# Shaping a minibinder against a DUF5004 protein

The target, a DUF5004 domain-containing protein from Sphingobacteriaceae: MNNIKYIILALCVISVWGCKPEEFGPIGAEDNILKEMQGTWGLTKVTQVDQDATTKGFPYKQLDITNVYAYKDLSIALQGDASGAPTSFTITPGNSPKISDFNTGNWVVDNAKAPTIITLKNGNMTSDLTLGSYAGLKSGKFYLRKIKKANGKIVVSYIYEFTKK

The starting minibinder, 66 residues long: MELEMTEKEFKKFLKENKDKTYMLIQFPEKDKDGKRVAVVNIFPPDGPKDPDNLLGIIQVRFLDDD

Co-folded model of the target and the binder:
């Protein structure tokens, strides 16, 4: 069966009608994740993940702890220039547990095309924020993760859901 | 860590440990099996009680409810 000939013919027919296939999904596509991360983001949900419960099957592997602390007080503004490059950040923590030791400065990422860490800077101070999922950036959501160890063992992880204001 | 005990035993556990740790206790809604659970977050007794200082979690399933 000569499937290659039929595939080429079908693509040519589509192109004739002025509808051309867009190039989707190549590495280096023109999605600008850093530009999409720009804006003001409110902390809207915090999930505590019990690592021991996850491994051993306890009843509560995860708990929504959003209201245990004043987490919803916290927002972060990530700014950039016209090209989408990161510039300044501002954290407004209110009474929330902090996510950084300082609340103003500049931000950068480890990899512009596939960031895993946001590094906050102010002079000689640095603070790293570990990214979770950002598949929902265009829908106004991204996540941070924090792992807490005690005695060399992972006790919990925290998943922070940020929602665009 | 998961433990099973009566509510009476849980109150005793809290009293016996009140000076040794700070405990933040959550009572989530019953699981889908209808069982009552307390989720105990353990902190140092004299330190900050924020998420970064958590020492561990104990889940307590209650037995012999009246």
């Amino acid at each position: 069966m000569n499937n290659i000939k039929y595939i080429i013919l079908a693509l040519c027919v589509i192109s004739v009608w002025g509808c051309k296939p867009e190039e989707f999904g190549p590495i280096g596509a023109e999605d600008n994740i850093l530009k999409e991360m720009q804006g003001t983001w409110g902390l809207t949900k915090v999930t505590q993940v019990d690592q021991d419960a996850t491994t051993k099957g306890f009843p509560y592997k995860q708990l929504d702890i959003t209201n245990v602390y004043a987490y919803k007080d916290l927002s972060i503004a990530l700014q950039g220039d016209a090209s989408g490059a990161p510039t300044s950040f501002t954290i407004t923590p209110g009474n929330s547990p902090k996510i950084s030791d300082f609340n103003t400065g500049n931000w950068v990422v480890d990899n512009a095309k596939a960031p895993t860490i946001i590094t906050l800077k102010n002079g000689n101070m640095t603070s790293d924020l570990t990214l979770g999922s950002y598949a929902g950036l265009k829908s106004g959501k991204f996540y941070l993760r924090k792992i807490k160890k005690a005695n060399g063992k992972i006790v919990v992880s925290y998943i922070y859901e940020f929602t665009k204001k | 860590m998961e433990l099973e005990m009566t509510e009476k035993e849980f109150k005793k556990f809290l009293k016996e440990n009140k000076d040794k740790t700070y405990m933040l206790i959550q009572f989530p809604e019953k699981d889908k099996d209808g069982k009552r659970v307390a989720v105990v977050n353990i902190f140092p007794p004299d330190g900050p009680k924020d998420p970064d200082n958590l020492l561990g979690i104990i889940q307590v399933r209650f037995l012999d409810d009246d």

The site on the target includes a hydrophobic loop (F58, Y60, L63), a strand surface (Q48, D50, V156), and a patch of rings (Y69, P97, Y158) bordered by lysines (K98, K146, K148). All structures and outcomes here are computed predictions, and none comes from an experiment.

Each round makes substitutions in the current lead, the best design so far. Residues below belong to the binder unless marked as the target's.

## The hydrophobic loop and the strand surface

Problem 1. Does N17R/P28Y/F62L compromise recognition of the target?

Solution. Yes, predicted recognition suffers, so the starting design stays. Y28 lies against target Y60 and L63 just as proline does, and positions 17 and 62 have no lasting contact before or after. The contacts do not explain the loss.

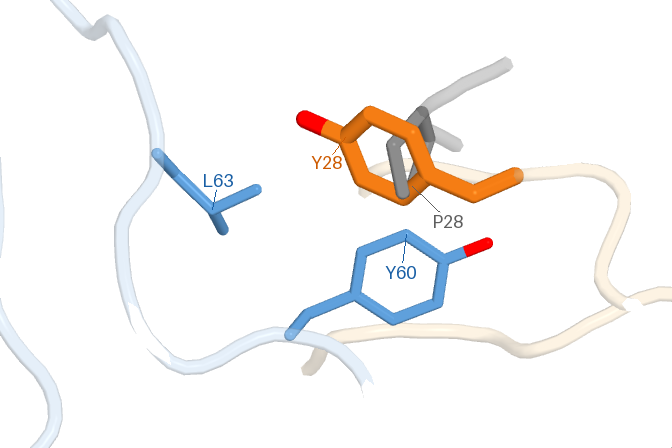
P28Y beside target Y60 and L63, with the old side chain gray, the new one orange and target residues blue. The close-ups each come from a single predicted structure, whose polar contacts are dashed; the description keeps to bonds found in a majority of the models.

Problem 2. Would K35N/I42V be a step backward for this binder?

Solution. No, it is a predicted step forward and becomes the current lead. Neither position holds the target before or after, but D31 now rests against target Y60. Any benefit is probably indirect and cannot be assigned to either substitution.

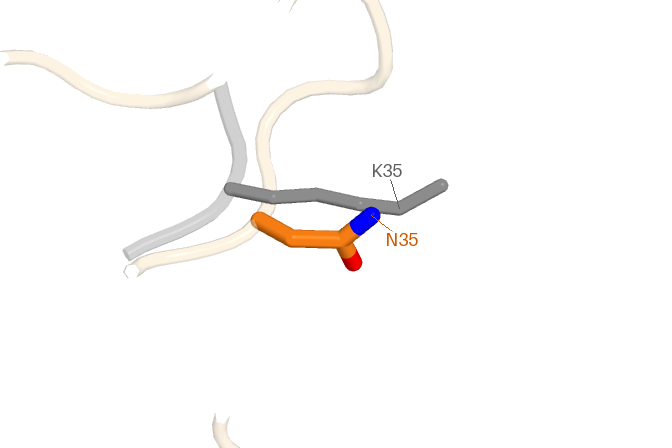
K35N, with no target residue near enough to draw.

Problem 3. Is the L54W/I57N variant predicted to bind more strongly?

Solution. No, it is expected to bind more weakly. L54 touches target K148 and V156, while I57 covers target Q48, D50 and V156. The bulky W54 leaves target K148 and takes over the isoleucine's partners, and N57 only hydrogen-bonds to target Q48. Two aliphatic side chains may fit this surface better.

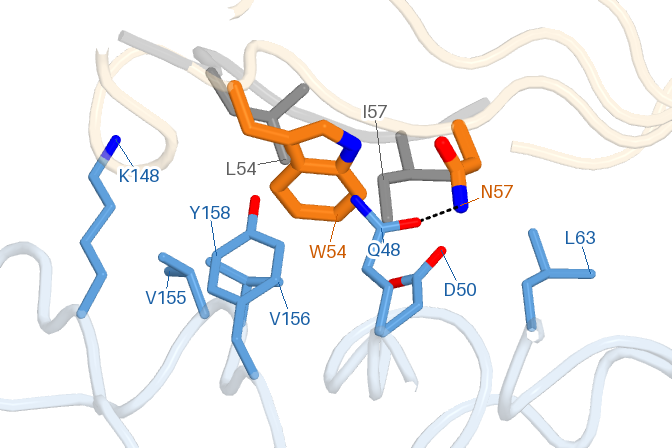
L54W/I57N among target Q48, D50, K148 and V156.

Problem 4. Rate L24Y/P28D/F43I: helps, hurts, or neutral?

Solution. It hurts badly in the prediction, with no reliable placement on the target. In the current lead, P28 meets target Y60 and L63, while L24 and F43 graze target Y69. A carboxylate beside the hydrophobic loop could be costly, as could reshaping two binder strands.

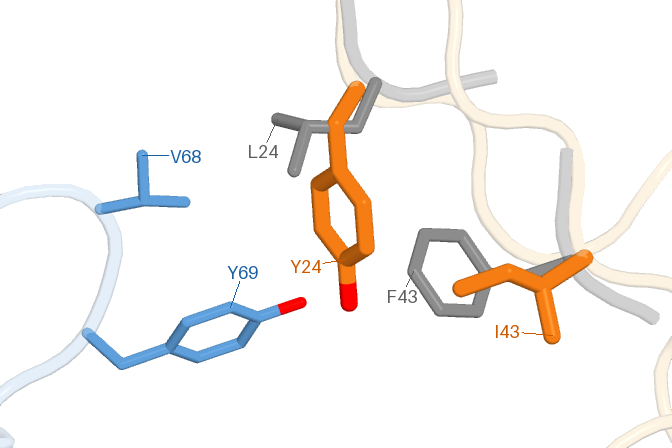
L24Y/F43I overlaid on the earlier pose, near target V68 and Y69.

Problem 5. Does Q26P/P28K/N41F compromise recognition?

Solution. No, predicted recognition is about the same, and the current lead stays. F41 turns a glancing contact with target Q48 into packing against target Q48 and L63. Positions 26 and 28 disengage, and E29 and D31 lose bonds to target Y60. Gains and losses may cancel.

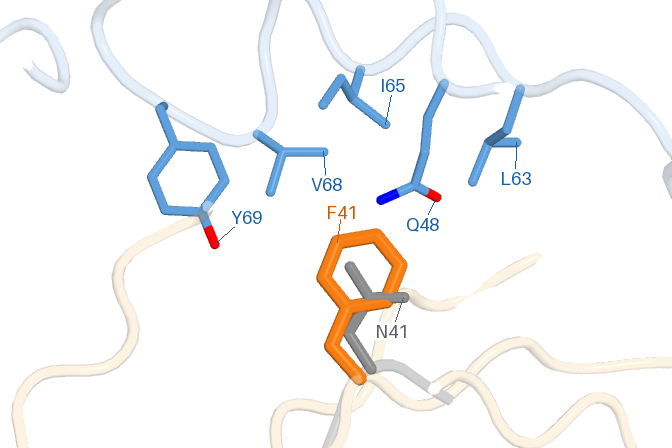
N41F with target Q48, L63, I65, V68 and Y69.

## The ring patch and its lysines

Problem 6. Would E29H/D50L/L54K be a step backward?

Solution. Yes, modelled binding worsens sharply, and no dependable complex emerges. E29 bonds to target Y60 through its backbone, D50 skims target Y69, and L54 leans on target K148 and V156. Lysine at 54 might be repelled by target K148, though its effect is not isolated.

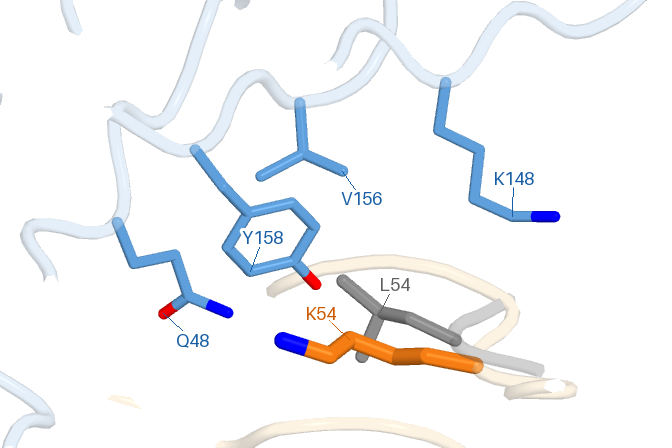
L54K overlaid on the earlier pose, near target Q48, K148, V156 and Y158.

Problem 7. Is D50F/P51W/I57H predicted to bind more strongly?

Solution. No, predicted binding is far weaker. W51 trades proline's seat on the ring patch for target I99, L144 and Y160, and position 50 moves from target Y69 to target K98, S100 and D101. H57 adds hydrogen bonds to target Q48 and D50, but E2 now sits near the like charges of target D50 and D52. The new contacts seem not to repay the shift in pose.

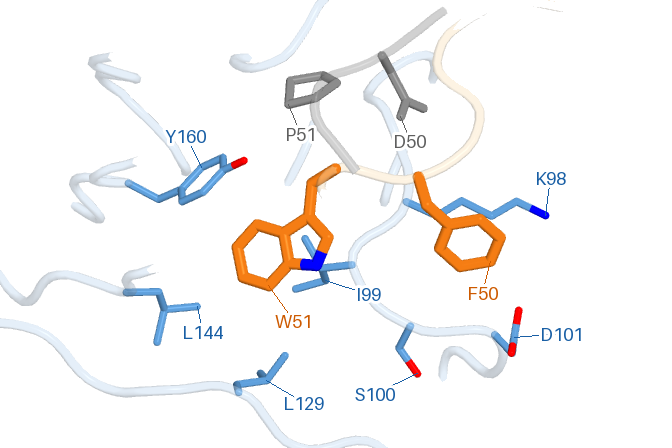
D50F/P51W near target K98, I99, D101, L144 and Y160, with the old binder overlaid on the new pose.

Problem 8. Does D52H help, hurt, or make no difference?

Solution. It hurts predicted binding. D52 forms a salt bridge with target K146 and a backbone hydrogen bond to target K148, whereas histidine merely brushes both. This lone substitution suggests that a negative charge suits the lysine border.

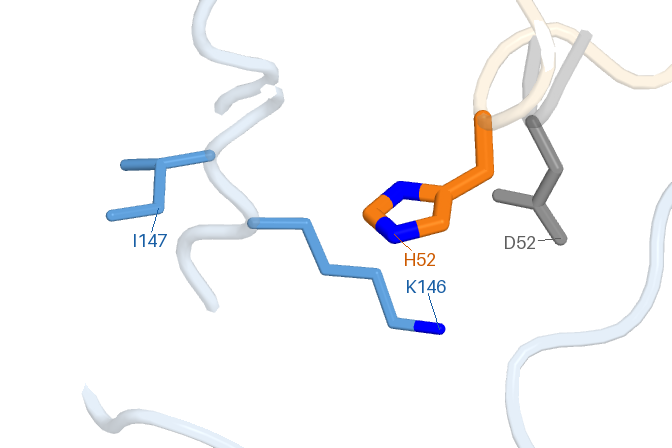
D52H beside target K146 and I147.

Problem 9. Does P51T compromise recognition?

Solution. Yes, modelled recognition declines. Threonine keeps proline's contacts with target P97 and Y158 but loses target Y69, as does the backbone of K49. A new salt bridge from D50 to target K98 does not make up the difference. Proline probably both fills the patch and stiffens its own loop.

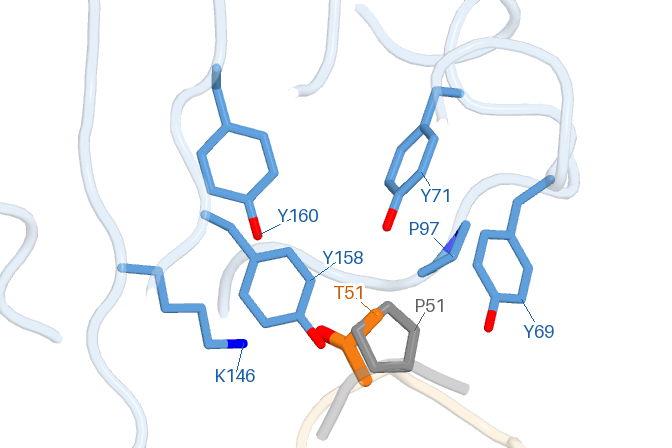
P51T among target Y69, P97 and Y158.

## The binder's strands and flanking loops

Problem 10. Would Q26Y/P28Y be a step backward?

Solution. Yes, predicted binding worsens. Q26 lightly touches the stretch around target L63, and P28 meets target Y60 and L63, but neither tyrosine finds a steady partner. Neighboring F27 engages target L63 and V68 while two backbone bonds to target Y60 disappear, suggesting a local rearrangement.

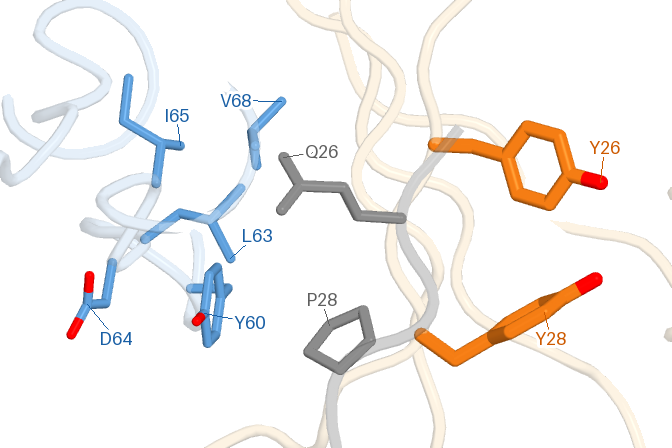
Q26Y/P28Y near target Y60, L63, D64, I65 and V68.

Problem 11. Is E2F/P51A/I57M predicted to bind more strongly?

Solution. No, it is expected to bind much more weakly. F2 retains target F58 and adds target P59, and M57 keeps the isoleucine's partners. A51, however, leaves the ring patch for a backbone bond with target K98. Losing proline is the likeliest cause, though the other substitutions may contribute.

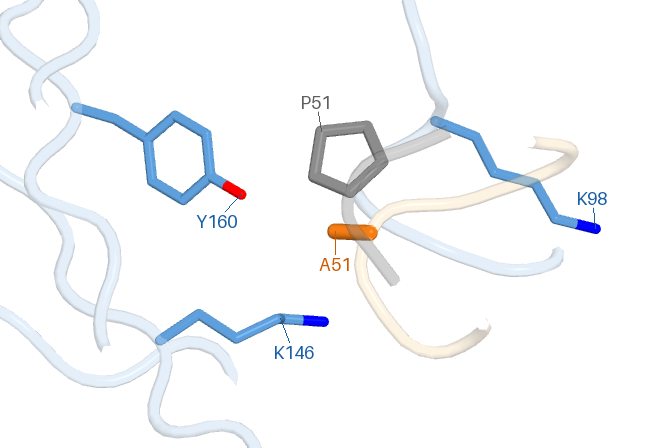
P51A near target K98, K146 and Y160, with the old binder overlaid on the new pose.

Problem 12. Rate Q26I: helps, hurts, or neutral?

Solution. It hurts, by prediction. Isoleucine loses glutamine's light contacts, F27 again engages target L63 and V68, and P28 comes away from target Y60. E29 gains one hydrogen bond to that tyrosine, but two backbone bonds to it vanish. Hydrophobicity alone seems insufficient at 26.

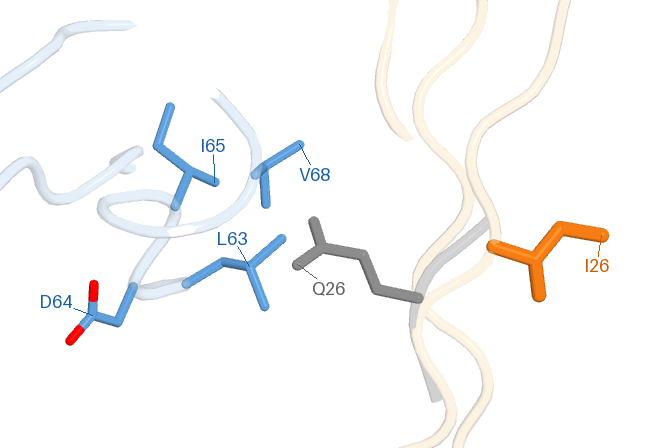
Q26I beside target L63, D64, I65 and V68.

Problem 13. Does N41F/P51D compromise recognition?

Solution. Yes, severely: the prediction finds no trustworthy bound arrangement. N41 only grazes target Q48, and F41 is tolerated alongside other changes in round 5. Suspicion therefore falls on D51, which would put a charge where proline nestles among the target's rings.

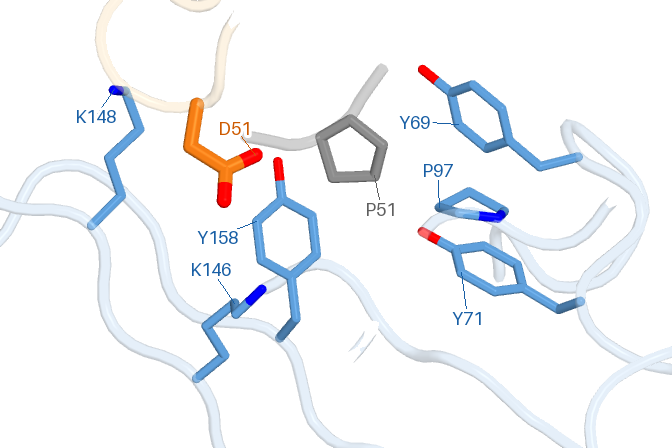
P51D overlaid on the earlier pose, among target Y69, P97 and Y158.

Problem 14. Would Q26K/D50S/Q59N be a step backward?

Solution. No, predicted binding improves, and this becomes the current lead. K26 lies against target Y60 and L63, a fuller contact than glutamine's, plausibly through its long methylene chain. S50 skims target Y69 as aspartate does. The shorter N59 keeps target D50 and F58 but gives up target Y60, as does P28. No single substitution can claim the gain.

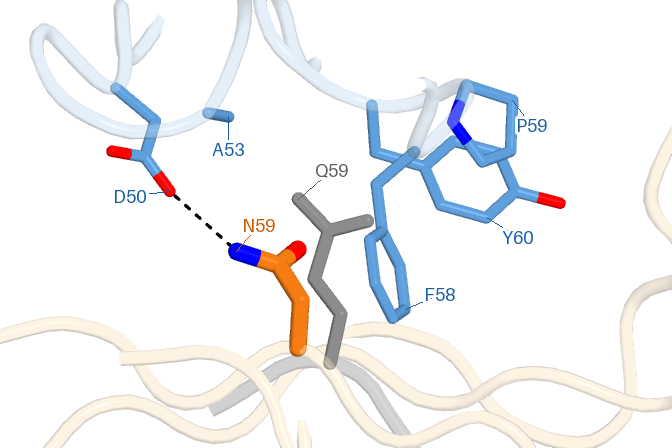
Q59N with target D50, A53, F58, P59 and Y60.

Problem 15. Is E29D/D52L/I57K predicted to bind more strongly?

Solution. No, it is expected to bind far more weakly, and its position on the target is unresolved. The substitutions shorten a residue touching target Y60, remove the salt bridge to target K146, and put a charge where I57 covers target Q48 and D50. Round 8 suggests that the lost bridge is part of the cost.

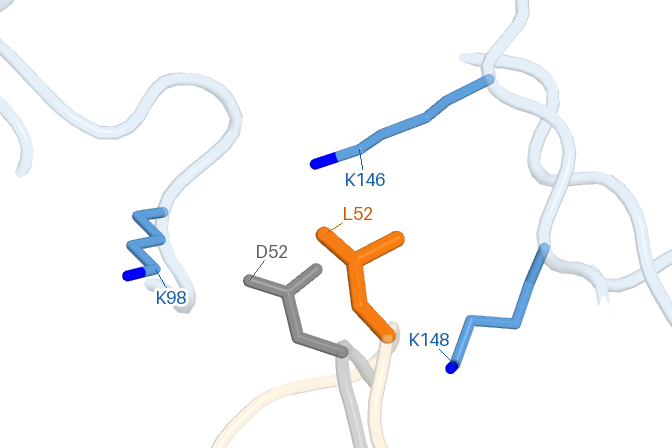
D52L overlaid on the earlier pose, near target K98, K146 and K148.

## The hydrophobic loop and its surroundings

Problem 16. Rate K26S/E29D/L55M: helps, hurts, or neutral?

Solution. It greatly hurts predicted binding. S26 keeps target L63 but loses target Y60, and position 29 exchanges packing on that tyrosine for a backbone bond. M55, like leucine, just reaches target V155. Shorter side chains may leave the tyrosine less covered, although these modest changes hardly explain so large a drop.

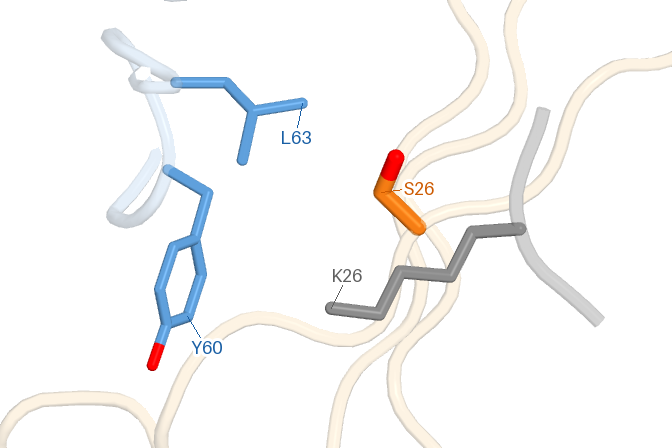
K26S beside target Y60 and L63.

Problem 17. Does E2V compromise recognition?

Solution. No, predicted recognition improves, and the substitution is kept. Glutamate rests only on target F58. Valine fits against target A53, K56 and F58, and its backbone bonds to target D52. Meanwhile, N59 trades target D50 and F58 for the backbone of target P59. A compact, uncharged side chain probably suits this partly nonpolar spot near two target aspartates.

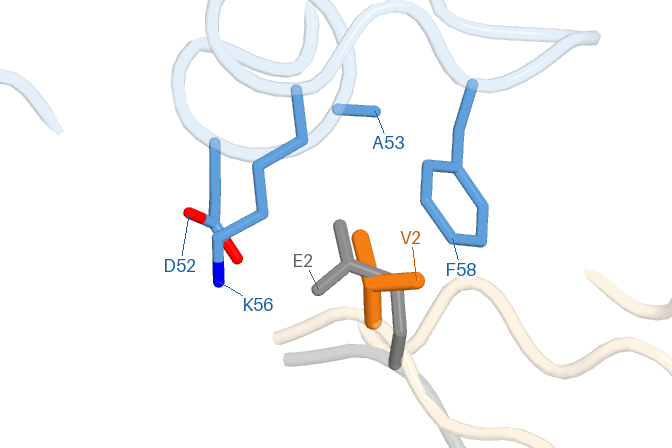
E2V among target D52, A53, K56 and F58.

## The whole interface

The best design carries E2V/Q26K/K35N/I42V/D50S/Q59N and is predicted to be far better than the start, with a confidently modelled interface.

Its sequence: MVLEMTEKEFKKFLKENKDKTYMLIKFPEKDKDGNRVAVVNVFPPDGPKSPDNLLGIINVRFLDDD

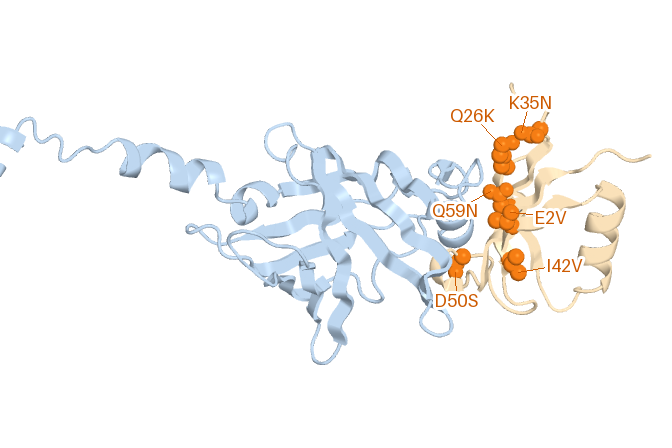
The final complex, with the target pale blue, the binder pale orange and side chains that differ from the start as orange spheres.

At the ring patch, the predictions favor proline at 51 against target Y69, P97 and Y158, followed by aspartate at 52 pairing with target K98 and K146. Beside target F58, they favor a compact nonpolar residue, valine, at 2. Single substitutions support all three choices.

More tentatively, they favor aliphatic L54 and I57 over target V156, and a long, flexible K26 against target Y60 and L63, where I25, V37 and V39 add nonpolar cover. Polar D31, N41 and N59 supply hydrogen bonds.

The predictions argue against replacing P51, neutralizing D52 or putting isoleucine at 26. Combined substitutions also counsel caution with tyrosine or serine at 26, tyrosine or aspartate at 28, and bulky or charged residues at 54 and 57.